# A nanobody against an Ignavibacteriota CRISPR-associated protein

The target is a CRISPR-associated protein from an Ignavibacteriota bacterium, or possibly one domain of it.

Target sequence: MLINISNNHSSSWQTNQLEMAINKYESIVDFDFPRIDPILSEDEINEISEDYYIKIIPYFSNADRFNAVHLMAEPTFTFCLVSKLLKKGIEVISSTTKGEIKNTKEEGEIEFVKFRKYSNF

Starting nanobody: QVQLVESGGGLVQAGGTLKLSCAASGSTSSIILMAWYRQAPGKQRELVASIARDGKTDYADSVKGRFTISKDNAENTLYLRMNSLKPEDTAVYYCKAITRLRRITTRYWGQGTQVTVSS

Backbone model:
Amino acid sequence: MLINISNNHSSSWQTNQLEMAINKYESIVDFDFPRIDPILSEDEINEISEDYYIKIIPYFSNADRFNAVHLMAEPTFTFCLVSKLLKKGIEVISSTTKGEIKNTKEEGEIEFVKFRKYSNF
Amino acid sequence: QVQLVESGGGLVQAGGTLKLSCAASGSTSSIILMAWYRQAPGKQRELVASIARDGKTDYADSVKGRFTISKDNAENTLYLRMNSLKPEDTAVYYCKAITRLRRITTRYWGQGTQVTVSS
Repeated sequence: MLINISNNHSSSWQTNQLEMAINKYESIVDFDFPRIDPILSEDEINEISEDYYIKIIPYFSNADRFNAVHLMAEPTFTFCLVSKLLKKGIEVISSTTKGEIKNTKEEGEIEFVKFRKYSNF
Repeated sequence: QVQLVESGGGLVQAGGTLKLSCAASGSTSSIILMAWYRQAPGKQRELVASIARDGKTDYADSVKGRFTISKDNAENTLYLRMNSLKPEDTAVYYCKAITRLRRITTRYWGQGTQVTVSS
């Protein structure tokens, strides 16, 4: 199972991204995207990340499958939640893209390339 | 919530034609993509062709120009017309459906149908 915490729900993913995720993880659950208010403190970021962590854990009771979290959010929240998930042995991934953003260009300039793990080396 | 049943496999000589069918039942309105996969002995299951809800198709390079995927939305049936069959096309062919309901996207497999191409 893949839990998606990103600004794009899986319904908006390109077919290659969707197929890659489904082929490895079997299913995708879209979570609400965390809107991180710029005024929040470090303690408030930790509280929000803990709330997400508690909601994630029950989805991963089945050890017979590949389980991961796809996480692309505000950097300080992302770091906090990734740290909690990795300590629990839960894989966390992001999406990589290629292409060019131009002022006058169509939205089709950005293409999904692959999933990449968050790693502690 | 979705069941998939493949049919139309069998033994055929090289250069021959087969048409595979996949009947979908259950929560079929939630299907957003259907595909054919195949698995030869000792190999990984590979994509053959896919068709999205909007009718956009995609094909593996090895079958382009020989195979045609289509769907009958009224009958909830996926088809694969296979022309100019080669011994290398010998495999178990699997139907796949991807479904989306609310925030959950998942997949279902059929049981598979054997295709054997003799030289």

The site spans the target's helical residues S10, S11 and T15 to N23, and the strand from S27 to D30 with its flanking loops. The binder's CDR3 runs along that strand, while its Y37 and K96 meet target E19 and N23. Numbering is sequential along each chain, not by an antibody scheme.

All structures and binding effects here are computed, and none has been tested experimentally. Each variant is built on and compared with the incumbent, the best design so far.

1. The first replacement is T105->P in CDR3, and it is predicted to impair binding severely. Threonine hydrogen-bonds to target S10 and pairs its backbone with target I28, whereas the proline variant has no reliable pose. Proline lacks both a hydroxyl and a backbone NH, so it may disrupt both contacts.

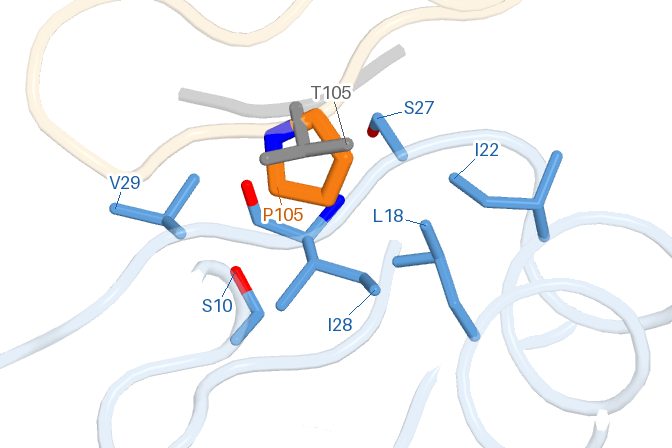
T105->P laid onto the earlier design's pose near target S10, I22 and I28, with the old side chain gray, the new one orange and target residues blue. Here and below, any dashes link polar atoms that lie close in one sampled model; the description keeps to bonds found in a majority of the models.

2. With R100->F in CDR3, the modeled hold on the target tightens. Phenylalanine gives up arginine's hydrogen bond to target S10 and salt bridge to target D30 but still rests against S11, and binder T105 gains packing on target I22 and I28. A flat ring may seat the loop better than a flexible chain. The variant becomes the incumbent.

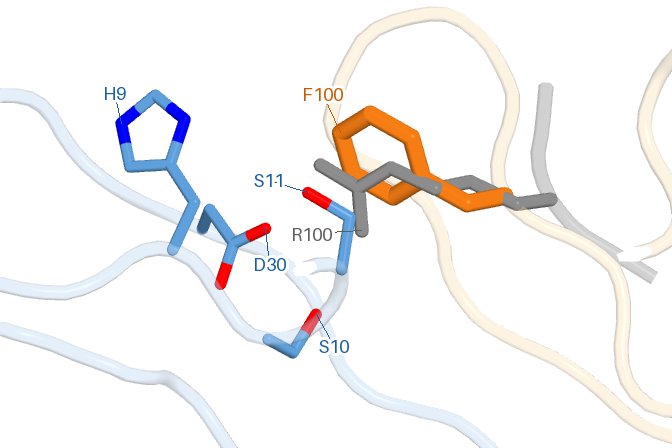
R100->F beside target S10, S11 and D30.

3. The R103->N variant is predicted to bind about as well as the incumbent, which stays. This CDR3 position loses its salt bridge to target D32, but it keeps its backbone pairing and packing with target D30 and adds a hydrogen bond to that residue's backbone. The charge seems dispensable.

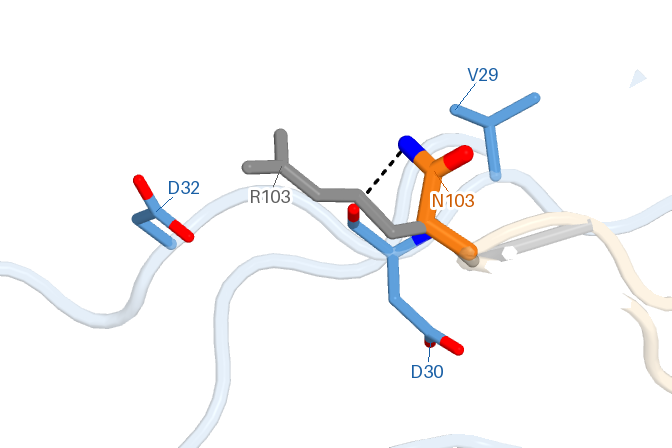
R103->N beside target D30 and D32.

4. Modeling T105->V suggests a large loss of binding, and it is not kept. The incumbent's threonine packs on target I22 and I28 as well as bonding to S10 and the I28 backbone. Valine is nearly the same shape yet yields no dependable pose, which points to the missing hydroxyl.

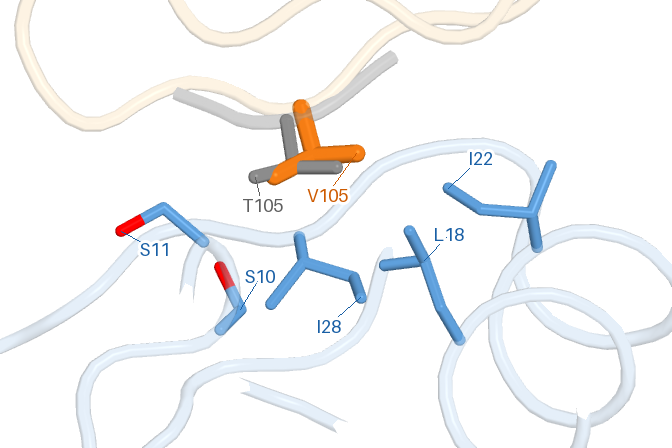
T105->V among target S10, I22 and I28.

5. Once T106->N is introduced in CDR3, the predicted hold loosens sharply, so threonine stays. It hydrogen-bonds to the backbone of target E26 and lies against S27. Asparagine is also polar, but the complex cannot be placed with confidence. Threonine's branching at the beta carbon, which favors an extended backbone, may be what is missing.

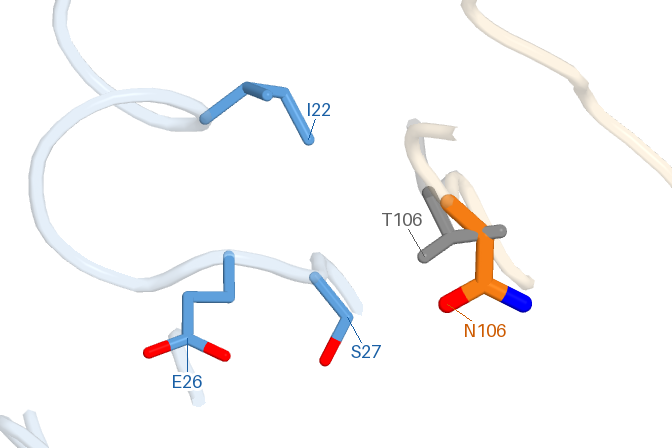
T106->N next to target E26 and S27.

6. The R107->G variant is expected to bind less tightly than the incumbent and is dropped. This CDR3 arginine packs on target I22 and E26 and forms a salt bridge with E26, while glycine offers only a backbone hydrogen bond to E26. Binder L47 gains contact with target E19, but binder K96 loses its salt bridge there. The lost ion pairs and packing plausibly account for the decline.

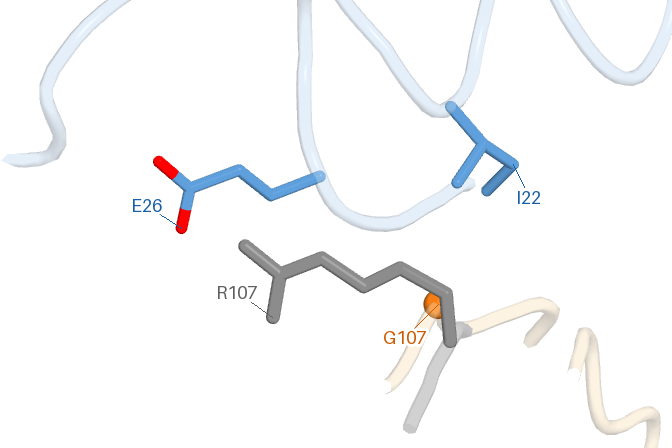
R107->G beside target I22 and E26.

7. In the model, A35->R in CDR1 impairs binding greatly, and it is set aside. Alanine only grazes target E19. Arginine might seem a natural partner for that glutamate, but the binder adopts a different pose, with R35 against target E26 and F66 and a salt bridge to E26. The original arrangement probably has no room for it.

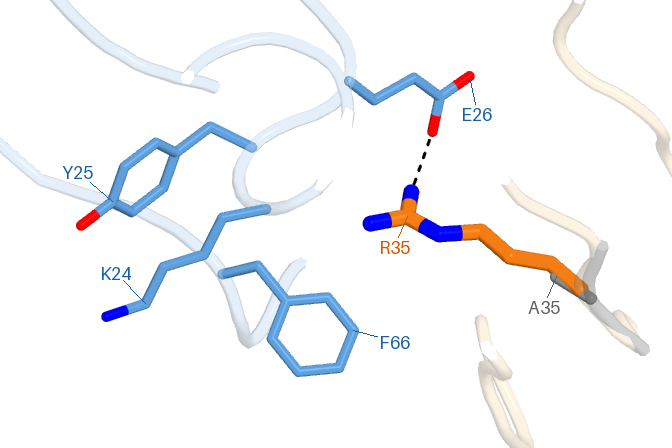
A35->R near target E26 and F66, with the old binder laid onto the new pose.

8. With K96->I at the base of CDR3, the hold is predicted to loosen greatly, and lysine is retained. It forms a salt bridge with target E19 and a hydrogen bond with N23, whereas isoleucine makes no lasting contact. Binder L33 and Y37 also lose E19, and binder T106 loses target S27. A new hydrogen bond from binder R107 to N23 apparently cannot make up for leaving the glutamate without its partners.

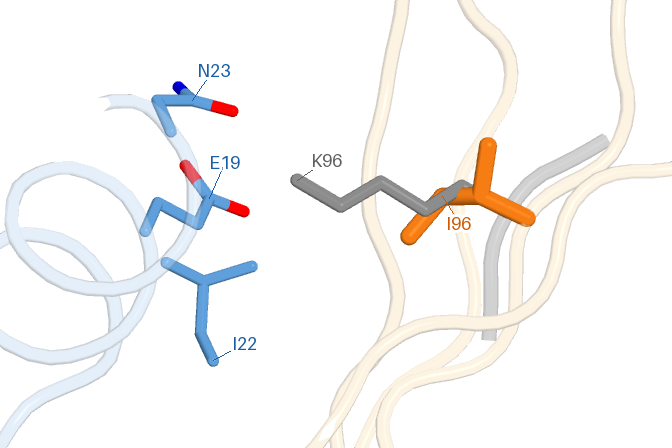
K96->I facing target E19 and N23.

9. The A52->R variant, altered in CDR2, is predicted to bind more tightly than the incumbent and replaces it. Alanine scarcely reaches target T15, while arginine hydrogen-bonds to T15 and to the backbone of target S11 and W13. Binder I32 gains packing on S11, and binder L33 loses it on target E19. Arginine's length and multiple donors seem well matched to these backbone carbonyls.

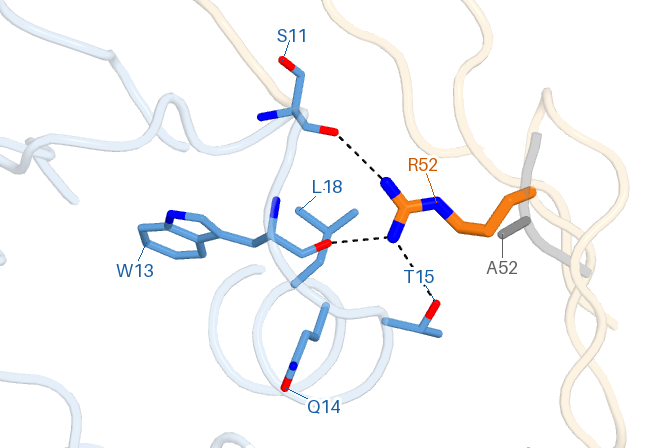
A52->R beside target S11, W13 and T15.

10. Modeled again, now alongside R52, T105->V appears to impair binding severely and is rejected. This time there is a pose, in which valine packs on target S10, I22 and I28 and keeps the backbone pairing, but the hydrogen bond to S10 is gone. Binder Y37 loses its bond to target N23 and binder T106 loses E26 and S27, though binder L33 gains target T15. Shape alone seems insufficient here.

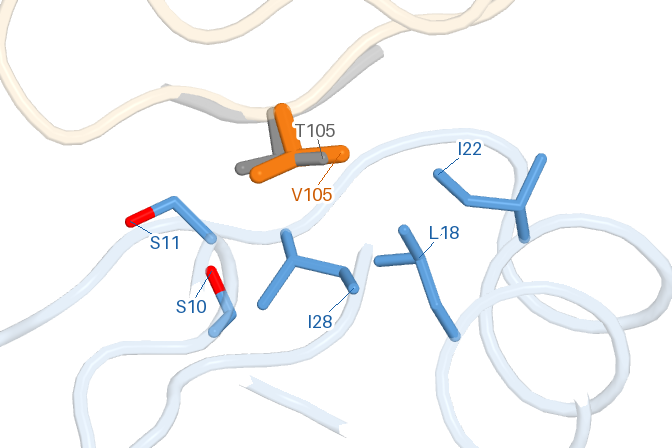
T105->V in the R52 design, among target S10, I22 and I28.

11. With R107->P, the computed hold loosens, and arginine stays. Proline preserves the packing on target I22 and E26 but not the salt bridge. Binder Y37 again loses target N23, and binder T106 loses E26 and S27. Glycine and proline both forfeit the charge, suggesting that it matters, although both also change backbone flexibility.

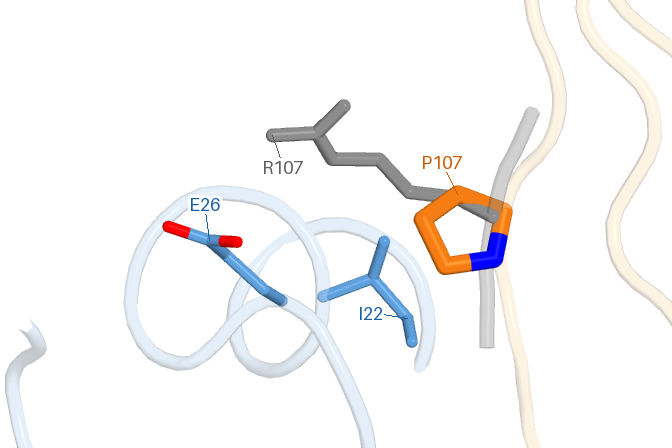
R107->P against target I22 and E26.

12. The F100->L variant is expected to bind more weakly than the incumbent and is not adopted. Leucine hardly meets target S11, where phenylalanine packs, and binder T105 loses its packing on target I28. The position seems to need a ring's broad face rather than hydrophobicity alone.

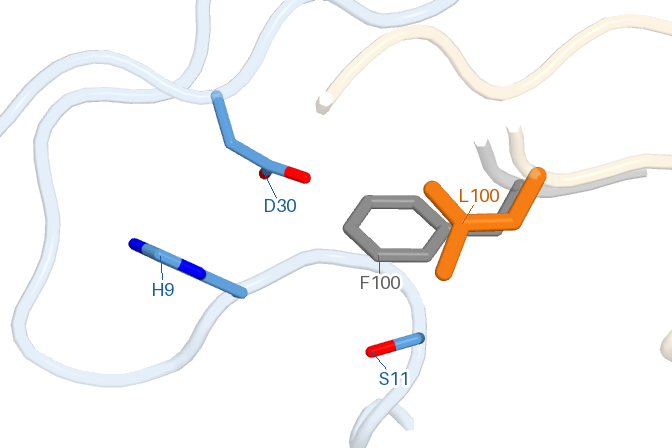
F100->L near target S11 and D30.

13. Revisited alongside R52, R103->N appears to leave modeled binding about the same, and the incumbent stands. Asparagine loses both the salt bridge to target D32 and the packing on D30, keeping only the backbone pairing with D30. That main-chain contact is probably the position's chief contribution.

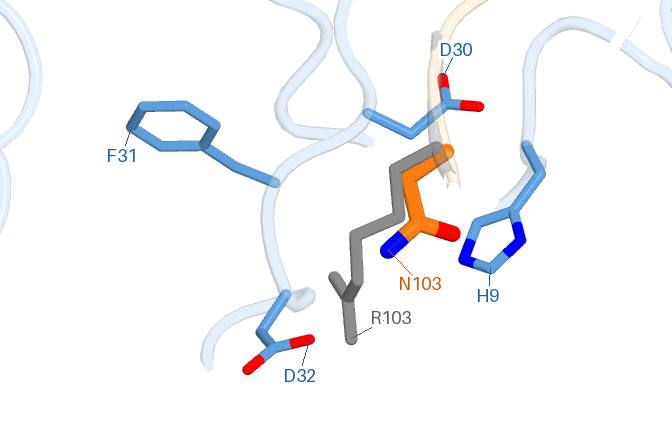
R103->N in the R52 design, beside target D30 and D32.

14. Given T106->V, the hold is predicted to loosen, so the replacement is dropped. Threonine's hydrogen bond to the target E26 backbone and its packing on S27 give way to glancing contact with I22, E26 and S27. Valine lacks the hydroxyl but keeps the branching, which may be why it costs less than asparagine did.

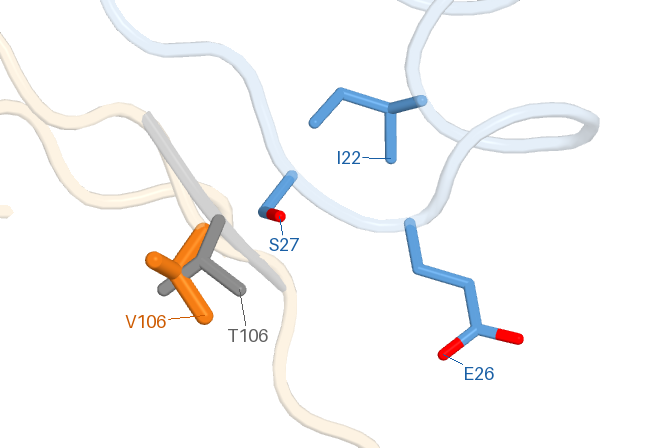
T106->V near target I22, E26 and S27.

15. The R52->Y variant is expected to bind far less tightly than the incumbent and is discarded. No trustworthy pose emerges. A rigid ring with a single hydroxyl presumably cannot reproduce arginine's hydrogen bonds to target S11, W13 and T15, and it may crowd them.

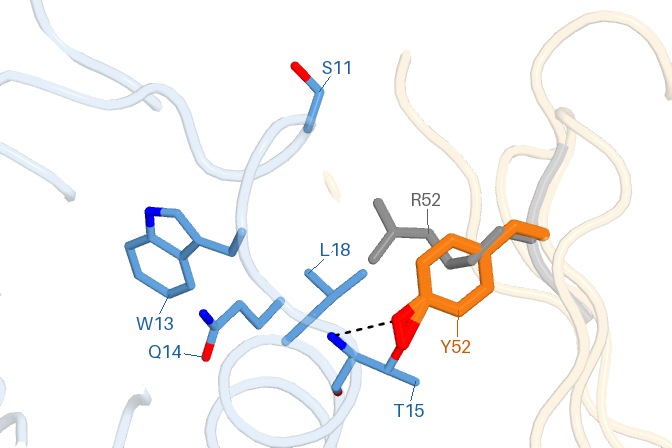
R52->Y near target S11, W13 and T15.

16. The model of T106->S indicates severely impaired binding, and threonine remains. Serine keeps a hydroxyl yet loses the bond to target E26 and the packing on S27, only brushing them and I22. Binder T105 loses its packing on I22, while binder R107 gains bonds to the backbone of target I22 and N23. Both unbranched replacements fare worse than valine, so shape may matter more here than polarity.

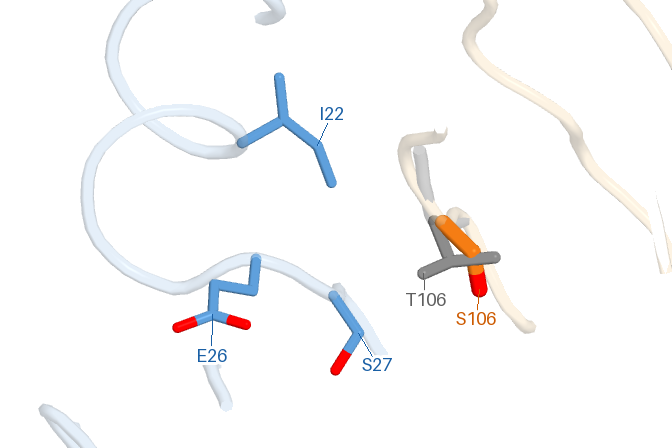
T106->S near target I22, E26 and S27.

17. With F100->Y, the predicted hold tightens, and the variant becomes the incumbent. The ring still packs on target S11, and its hydroxyl adds a hydrogen bond to target D30, the likely source of the gain. Binder L33 gains packing on target T15, while binder I32 loses S11 and binder T106 loses E26 and S27. The contacts do not explain why that last loss is tolerated here.

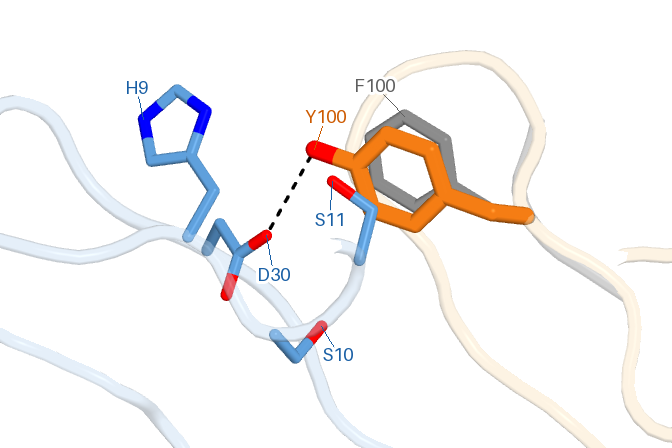
F100->Y beside target S11 and D30.

The best design overall carries A52->R/R100->Y. It is predicted to bind far better than the starting nanobody, with a confidently modeled interface.

Final sequence: QVQLVESGGGLVQAGGTLKLSCAASGSTSSIILMAWYRQAPGKQRELVASIRRDGKTDYADSVKGRFTISKDNAENTLYLRMNSLKPEDTAVYYCKAITYLRRITTRYWGQGTQVTVSS

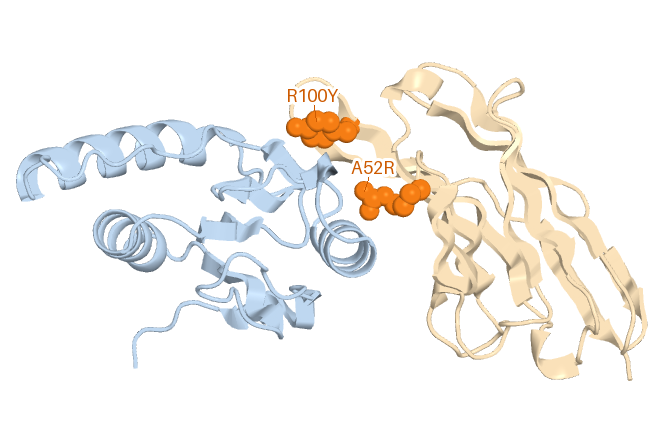
The whole final complex, with the target pale blue, the binder pale orange and the side chains that differ from the start as orange spheres.

The predictions favor a binder whose CDR3 pairs its backbone with target I28 and D30. Along that loop, binder position 105 needs threonine, which bonds to target S10 while packing on I22 and I28. Position 106 also does best as threonine, perhaps for its shape, since its direct contacts fade in the final model. Position 107 favors arginine against target E26, and position 100 an aromatic ring on S11, best of all a tyrosine that reaches D30. Position 103 accepts either arginine or asparagine.

On the helical side, the models favor binder K96 and Y37 as polar partners for target E19 and N23, and binder R52 as a long hydrogen-bond donor to S11, W13 and T15. Binder L33 and I98, never varied, supply packing on target T15 and on L18 and I22, respectively.

The predictions argue against proline or valine at binder position 105, unbranched side chains or valine at 106, and loss of the positive charge at 96 or 107. They also disfavor leucine at 100, tyrosine at 52 and a bulky arginine in place of the small alanine at 35.